# Reading an antibody interface: an Fv against the copper chaperone CopZ

The target was the copper chaperone CopZ from an unclassified Massilia, possibly a single domain of the protein.

Target sequence: MIHHSLQLASVLDVAGVIKVMDALRAVPGVDAVEAVSGERVVEVRFDQNRTSPQELGTVLARSGYPQQATRHAGGSCCGGCGG

Starting antibody Fv: VH: QVQLVQSGAEVKKPGSSVKVSCKASGGTFSNYGIGWVRQAPGQGLEWVGSVEPSSGETNYARKFQGRVTITADKSSNIAYMELTSLRFEDTAVYYCARLDKTPATPYSNRRGKVLGVWGQGTTVTVSS VL: QSALTQPPSASGSPGQSVTISCTGTYNGINRYNPDSWYQQHAGKVPKLMIFEVSKRPSGVPDRFSGSKSGNTASLTVSGLQAEDEADYYCSSYVIRSDAVVFGGGTKLTVL

Structure prediction before any mutation:
């Protein structure tokens, strides 16, 4: 198991905490999740053989809570990446 | 129906080591973490650390880092806590407890762990 | 300073209700969010009374209830009985360190 802090682009409200917790708990390999209203960080413990920070970030984005963009332009696939 | 049975009381000198055992009966450790908690006379409960028997993964409280080793033997259903370089302030009752994951629910704000089953405690006295 | 703050004592008369509070902190690294309560009678082992803020394990009477508002959890003991006299510890599971952290405890006295 490893621990990772996921930094969100937006501050969580109460509804956001519920959505984030539900979405991440459904991912196989997630051991523990914490999200707090008024914060923009989500803490997770997960099995690195079953999931990844990239998968968890994708799940968050599909739930309407994308991670904060990196300070490095191009830290993800460039903005024109089709897939 | 899982019961945790700990080894008997120990009297130790400063600078020595102690190894406390915790045996599960009526079940197995393989699906659960084992945590260790101590309580000095007249004091509150203090987390020492844990082991995940299936992986051998351990986590130690910073206060005990470098002096504690927590292990588990899945084949015998016994967990161990060893504390070295004993000091007078290590005099305490040491508990093992099963670390249960709380179930996920649609409305829970947290998925965490609790200490649902406790051993009877092992008194460790450090005196000269 | 304790990461979870409880009053050192509480008291009530038989049949009354008493509420014990537990307030967690955030130190920029660890978030201490109280989620569970343990009862310990003098000379006995601790016993889990409440988990997931408000749930009771099998065998715990429903006169023990838990709630939370913000980062403050509350344990309410209604219909207070003499055997409820004990120490009560709140706890928090700390995800970053995979640890259970305890409050300092509250001695409940039944008058």
């Amino acid at each position: 198991m490893i621990h990772h802090s996921l930094q969100l682009a937006s501050v969580l409200d109460v509804a956001g905490v519920i959505k984030v917790m539900d979405a991440l708990r459904a991912v196989p390999g997630v051991d523990a999740v914490e999200a707090v209203s008024g914060e923009r960080v989500v803490e997770v413990r997960f099995d690195q053989n079953r999931t990844s920070p990239q998968e968890l970030g994708t799940v968050l984005a599909r739930s309407g809570y994308p991670q904060q963009a990196t300070r490095h332009a191009g830290g993800s696939c460039c903005g024109g990446c089709g897939g | 129906q899982v019961q945790l049975v700990q080894s008997g009381a120990e009297v130790k000198k400063p600078g020595s080591s102690v190894k406390v055992s915790c045996k599960a009966s009526g079940g197995t450790f393989s699906n659960y973490g084992i945590g260790w908690v101590r309580q000095a006379p007249g004091q509150g409960l203090e987390w020492v650390g844990s082991v995940e028997p299936s992986s051998g993964e351990t986590n130690y409280a910073r206060k005990f880092q470098g002096r504690v080793t927590i292990t588990a033997d899945k084949s015998s259903n016994i967990a161990y806590m060893e504390l070295t370089s004993l000091r007078f302030e290590d005099t305490a009752v040491y508990y093992c407890a099963r670390l249960d994951k709380t179930p996920a629910t649609p409305y829970s704000n947290r998925r965490g762990k609790v200490l649902g089953v406790w051993g009877q405690g092992t008194t460790v006295t450090v005196s000269s | 300073q304790s990461a979870l703050t409880q009053p050192p004592s509480a008291s009530g008369s038989p049949g009354q209700s008493v509420t014990i509070s537990c307030t967690g902190t955030y130190n920029g690294i660890n978030r201490y969010n109280p989620d569970s309560w343990y009862q310990q009678h003098a000379g006995k082992v601790p016993k889990l009374m409440i988990f997931e803020v408000s749930k009771r394990p099998s065998g715990v009477p429903d006169r023990f209830s838990g709630s939370k508002s913000g980062n403050t959890a509350s344990l309410t003991v209604s219909g207070l009985q003499a055997e409820d006299e004990a120490d009560y510890y709140c706890s928090s599971y700390v995800i970053r360190s995979d640890a259970v952290v305890f409050g300092g405890g509250t001695k409940l006295t039944v008058l």

All structures and outcomes here came from a prediction model, and real binding may differ. Residues are numbered sequentially along each chain.

The starting design sat mainly against the target's strands. In CDR-L3, light-chain I95 packed on target A32, V33, E43, V44 and R45. Light-chain R96 lay against target H3 and paired with E43, and both I95 and R96 hydrogen-bonded to target R45 through the backbone. Further salt bridges joined heavy-chain E57 to target R45, heavy-chain K101 and K113 to target D31, heavy-chain R110 to target E34, and light-chain R31 to target E39. Heavy-chain R111 rested on R25 in a target helix.

Each round was compared with the parent, the best design up to that point.

## Round 1

Heavy-chain N109Q + light-chain I95L was computed to be unfavorable. N109, in CDR-H3, had only grazed target V17 and A35, whereas I95 had been packed against the strands. The variant could not be placed reliably. Leucine branches farther from the backbone than isoleucine and may have fitted that surface less well, although neither substitution was tested alone.

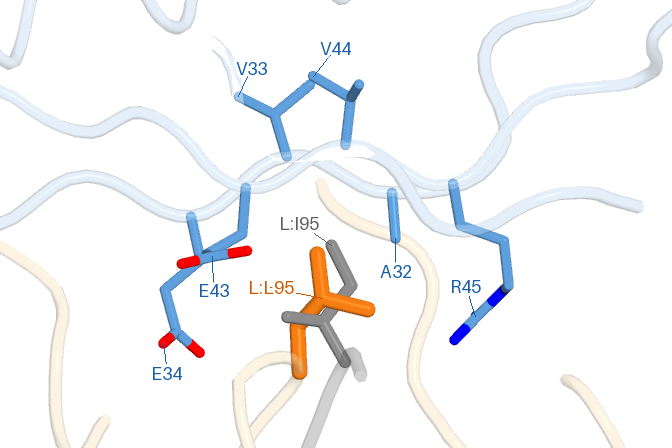
Light-chain I95L beside target A32, V33, E34 and E43 to R45, with the old side chain gray, the new one orange and target residues blue. These views use one predicted model apiece and draw its polar contacts as dashes; the discussion ignores those that don't recur across predictions.

## Round 2

Heavy-chain S108V + N109V was computed to be about neutral, and the parent stayed. S108 had brushed target M21 and R25, and N109 had brushed V17 and A35. The valines likewise only skimmed the target, V108 at M21 and V109 at V17, M21 and A35. Added hydrophobicity presumably offered little without close packing.

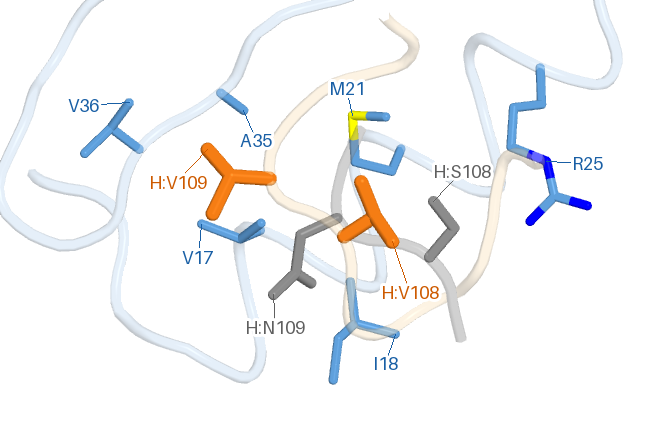
Heavy-chain S108V + N109V near target V17, I18, M21, R25, A35 and V36.

## Round 3

The computed effect of heavy-chain N59K + light-chain R31G was unfavorable. R31, in CDR-L1, had packed on target V36 and paired with E39, and glycine has no side chain for either job. In CDR-H2, N59 had lain at the edge of target R45, where lysine would bring a like charge. Either could explain why no dependable pose emerged.

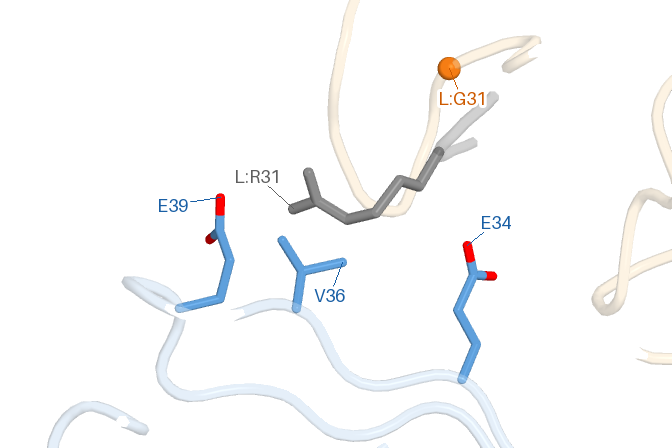
Light-chain R31G with target E34, V36 and E39.

## Round 4

Heavy-chain R110S + R111P was computed to be favorable and became the parent. R110 gave up its salt bridge with target E34, which serine only brushed. R111 had packed on target R25, while proline lightly touched V33 and E34. Heavy-chain E57 also lost its salt bridge with target R45.

These losses do not explain the gain. Possibly proline stiffened CDR-H3, or removing two arginines eased repulsion near target R25.

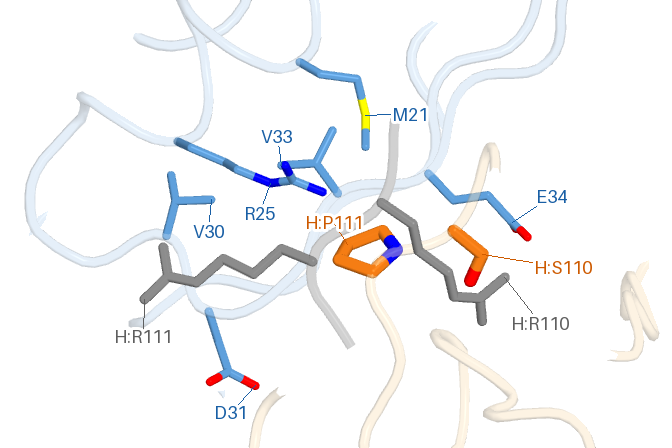
Heavy-chain R110S + R111P with target M21, R25, V30, D31, V33 and E34.

## Round 5

Heavy-chain P111W + light-chain Y93I was computed to be strongly unfavorable. P111 had skimmed target V33 and E34, and Y93, in CDR-L3, had skimmed D31, A32 and R45. The variant had no credible placement. Tryptophan may have been too bulky there, or either change may have disturbed the shape of its loop.

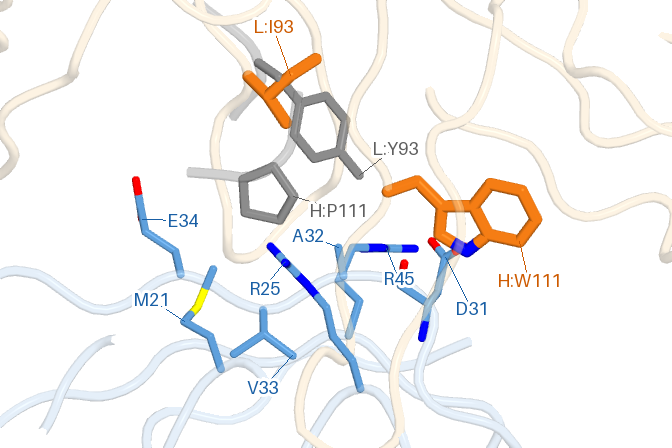
Heavy-chain P111W + light-chain Y93I overlaid on the parent's pose, near target R25, D31 to E34 and R45.

## Round 6

A strongly unfavorable result was computed for heavy-chain K113Q + light-chain I95E + R96D. K113 had paired with target D31, I95 had covered the strands, and R96 had rested on target H3. No reliable complex formed in the model. Removing two positive charges and adding two negative ones probably clashed with target D31, E34 and E43, and burying glutamate in place of isoleucine would be costly.

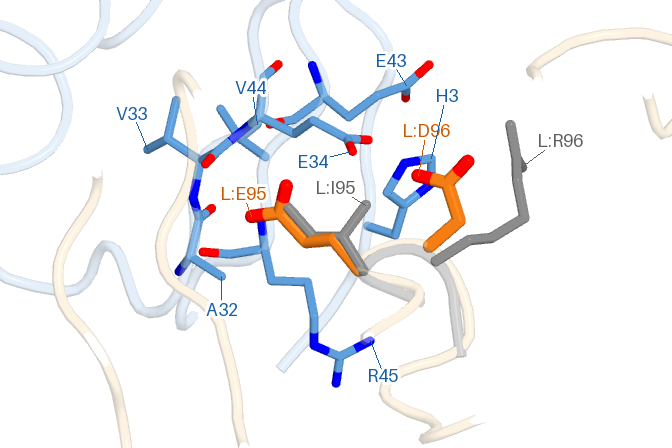
Light-chain I95E + R96D overlaid on the parent's pose, with target H3, A32 to E34 and E43 to R45.

## Round 7

Light-chain N33R + R96W was also computed to be strongly unfavorable. N33, in CDR-L1, had made glancing contact with target E34 and V36. R96 had packed on target H3 and made a backbone hydrogen bond to R45. The variant's position was uncertain. A rigid, uncharged ring may be a poor replacement for a flexible cation near target E43, though the larger residue at 33 could also have interfered.

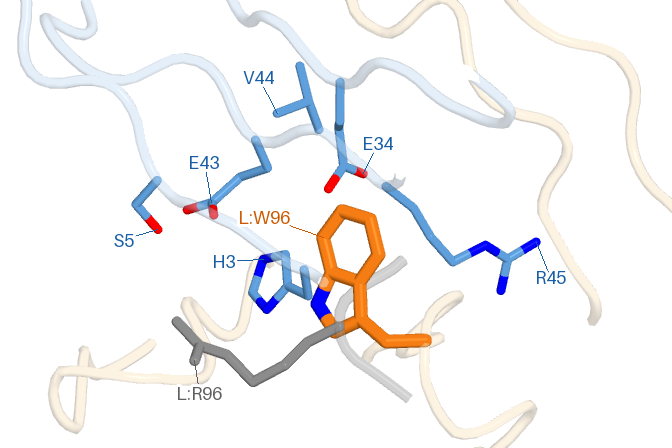
Light-chain R96W with target H3, S5, E34 and E43 to R45.

## Round 8

Heavy-chain A104P + N109Q was computed to be favorable, and both substitutions were carried forward. A104 had grazed target M21 and R25, whereas proline packed on R25. N109 had by now been packing on target V36, but glutamine held no steady contact.

Elsewhere, heavy-chain T102 gained a hydrogen bond to target R25. Heavy-chain K101 exchanged its salt bridge with target D31 for a hydrogen bond to the V30 backbone, and heavy-chain E57 left target M1 to pair with R45 again. The benefit may have come from this wider resettling.

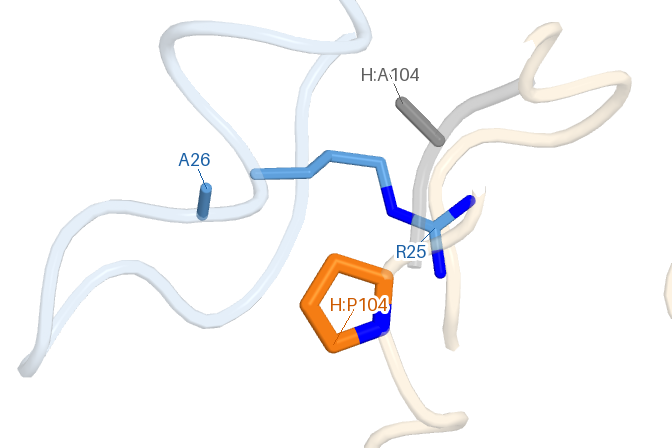
Heavy-chain A104P near target R25 and A26, with the old binder overlaid on the new pose.

## Round 9

For heavy-chain E57D + P103E + P111R, the computed outcome was strongly unfavorable. E57 had paired with target R45, P103 had made a backbone hydrogen bond to target R25, and P111 had bonded backbone to backbone with target V33. No convincing pose remained. Losing two prolines may have loosened CDR-H3, and the shorter aspartate may have reached R45 poorly.

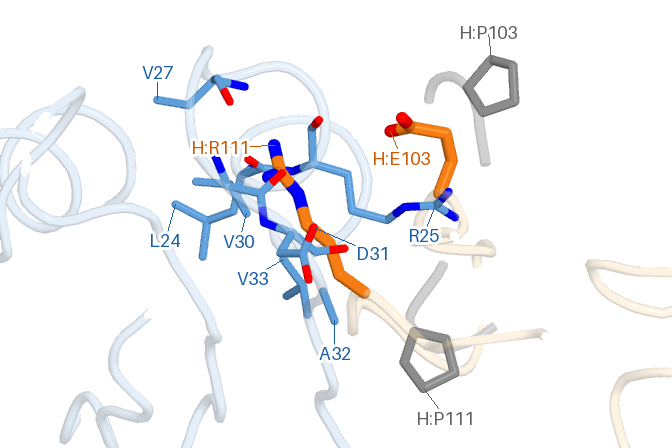
Heavy-chain P103E + P111R overlaid on the parent's pose, with target L24, R25, V27 and V30 to V33.

## Round 10

Heavy-chain E57D + S110R was computed to be highly unfavorable, and the variant could not be docked with confidence. S110 had made a backbone hydrogen bond to target R25. The starting design had accommodated arginine here, but the resettled loop may have held it too near R25's positive charge. Shortening E57, the partner of target R45, was an equally possible cause.

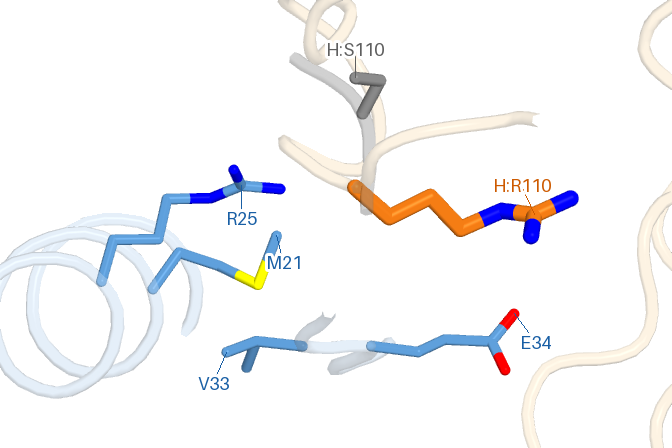
Heavy-chain S110R with target M21, R25, V33 and E34.

## Round 11

Heavy-chain T102Y + light-chain R31Q gave a strongly unfavorable computed result. T102 had hydrogen-bonded to target R25 through both side chain and backbone, and R31 had packed on target V36. Neither replacement kept a steady contact.

Heavy-chain K101, P103 and Y107 lost their hydrogen bonds to target V30, R25 and D22, respectively. K101 regained target D31 and light-chain N33 bonded to target E34, apparently too little to offset CDR-H3's weakened contact with the helix.

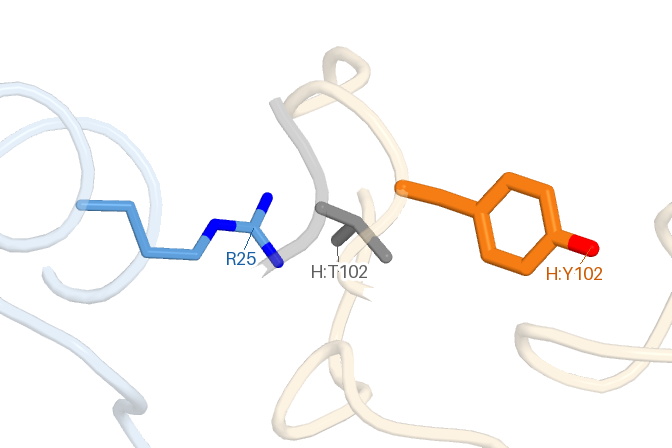
Heavy-chain T102Y beside target R25.

## Round 12

Light-chain E52G + R96Y was computed to be very unfavorable and left no trustworthy pose. E52, in CDR-L2, had paired with target R25. R96 had paired with target E43 as well as packing on H3. Neither glycine nor tyrosine can form a salt bridge, so the pair probably removed attraction at two separate sites.

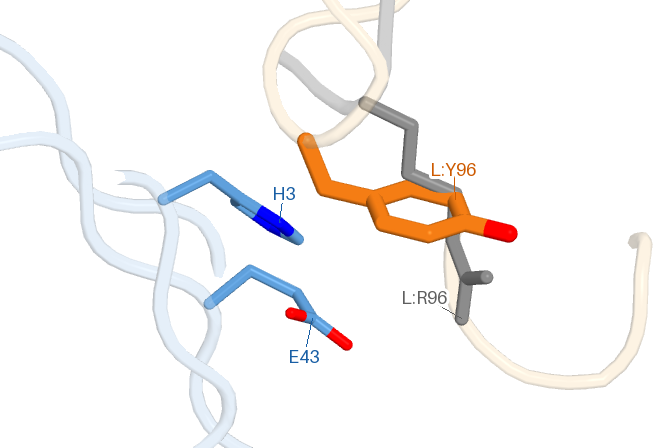
Light-chain R96Y with target H3 and E43.

## Round 13

The combination heavy-chain E57N + light-chain Y93D + R96E was computed to be strongly unfavorable, with no reliable placement. Asparagine removed the charge that had paired with target R45. Aspartate replaced a ring that had skimmed target A32 and R45. Glutamate at 96 turned the partner of target E43 into a like charge, a plausible source of repulsion.

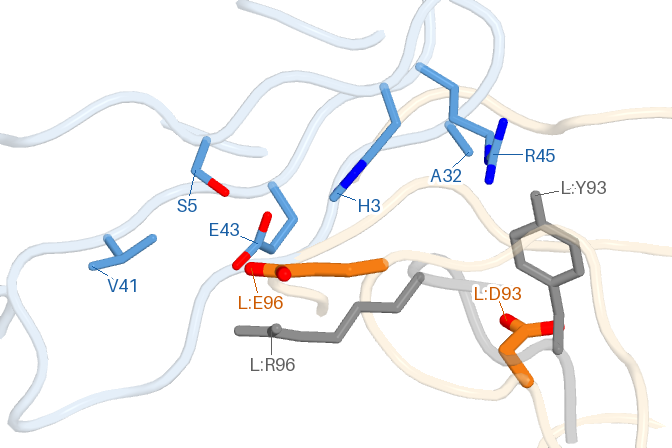
Light-chain Y93D + R96E overlaid on the parent's pose, with target H3, S5, A32, V41, E43 and R45.

## Round 14

Heavy-chain P103D + Y107D had a strongly unfavorable computed effect. P103 had made a backbone hydrogen bond to target R25, while Y107 had packed on target I18 and bonded through its backbone to D22. The model found no convincing pose. Aspartate at 107 would cover I18 poorly and could repel D22, and replacing proline may have relaxed the loop.

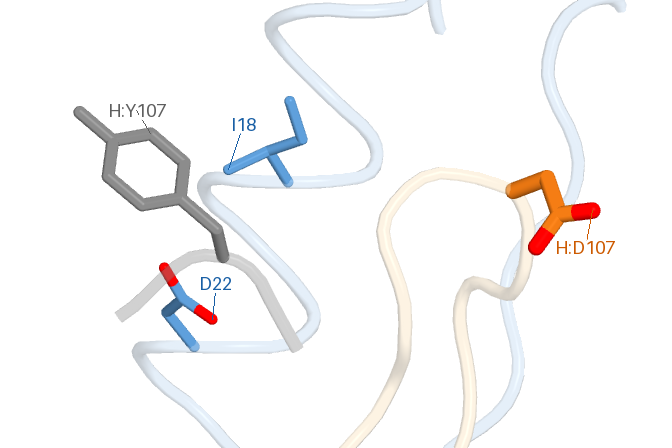
Heavy-chain Y107D overlaid on the parent's pose, with target I18 and D22.

## Round 15

Heavy-chain P103V + light-chain S97D was computed to be strongly unfavorable. Valine merely brushed target R25, losing proline's backbone hydrogen bond. Aspartate at 97, like serine, only grazed target R45.

Heavy-chain T102, K101 and E57 lost bonds to target R25, V30 and R45, respectively, although K101 regained D31. Every replacement of P103 had fared badly, suggesting that it shaped the loop, but each had come with other substitutions.

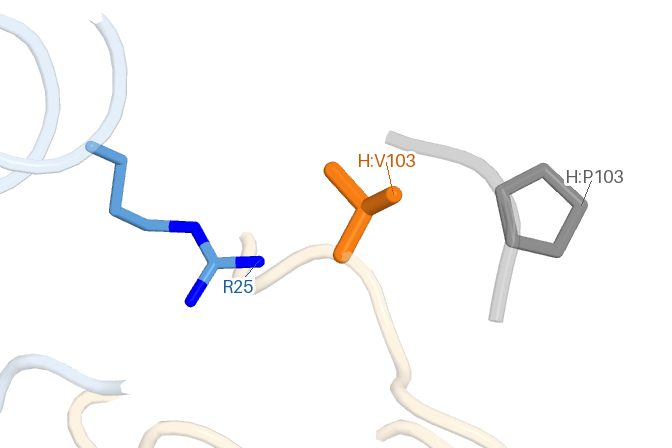
Heavy-chain P103V beside target R25, with the old binder overlaid on the new pose.

## Round 16

Heavy-chain Y32H + P104A + light-chain R96K was computed to be favorable and was kept. Position 32, in CDR-H1, had no steady contact before or after. Where P104 had packed on target R25, the restored alanine packed on M21 and made a backbone hydrogen bond to R25. K96 stayed on target H3 but lacked arginine's bonds to E43 and R45.

The pose shifted. Heavy-chain P106 came to pack on target I18, K101 returned from target V30 to D31, and E57 moved from target R45 to the M1 backbone, while T102 lost its backbone bond to target R25. Better seating on the helix may explain the gain, but no single substitution can be credited.

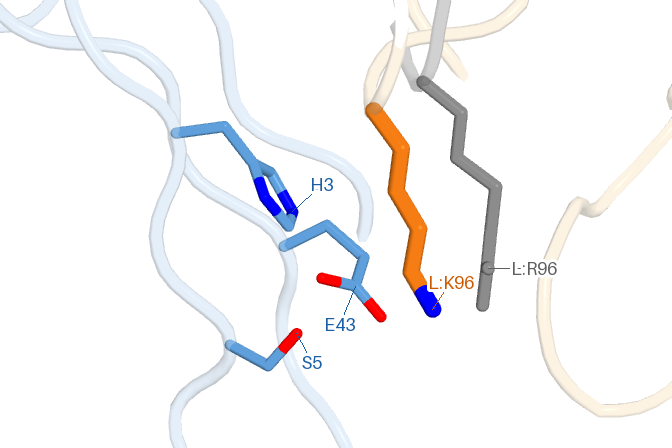
Light-chain R96K with target H3, S5 and E43.

## The best design

Round 16 gave the best design, computed to be far more favorable than the start, with a moderately confident predicted interface. It carried heavy-chain Y32H + N109Q + R110S + R111P and light-chain R96K.

Final sequence: VH: QVQLVQSGAEVKKPGSSVKVSCKASGGTFSNHGIGWVRQAPGQGLEWVGSVEPSSGETNYARKFQGRVTITADKSSNIAYMELTSLRFEDTAVYYCARLDKTPATPYSQSPGKVLGVWGQGTTVTVSS VL: QSALTQPPSASGSPGQSVTISCTGTYNGINRYNPDSWYQQHAGKVPKLMIFEVSKRPSGVPDRFSGSKSGNTASLTVSGLQAEDEADYYCSSYVIKSDAVVFGGGTKLTVL

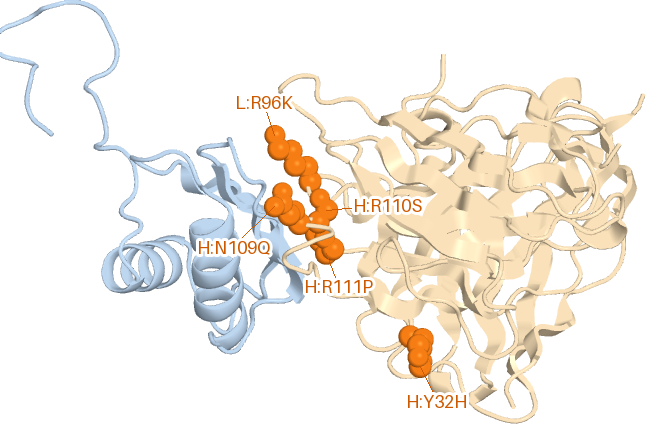
The final complex, with the target pale blue, the binder pale orange and side chains that differ from the start as orange spheres.

## What the target wants

On the strands, the predictions favored isoleucine at light-chain 95, packed across target A32 to E34 and E43 to R45. Beside it they favored a long, flexible cation at light-chain 96, against target H3. Complementary charges surrounded this core: heavy-chain K101 met target D31, light-chain R31 met target E34 and E39, and light-chain D98 met target R45. Heavy-chain E57 was retained throughout, ending at the target M1 backbone.

In CDR-H3, the predictions favored mostly compact side chains and backbone hydrogen bonds. Heavy-chain A104 and P106 packed on the target helix at M21 and I18, while S110 and P111 fitted against the strand around E34. In the final pose, heavy-chain Q109 packed on target V17 and V36 and hydrogen-bonded to A35 and S37.

The predictions disfavored variants with acidic or aromatic residues at light-chain 96, replacements of light-chain I95 or R31 or of heavy-chain E57 or P103, and large side chains introduced at heavy-chain 102, 110 or 111. Because substitutions always came in groups, these preferences remain inferences about individual positions.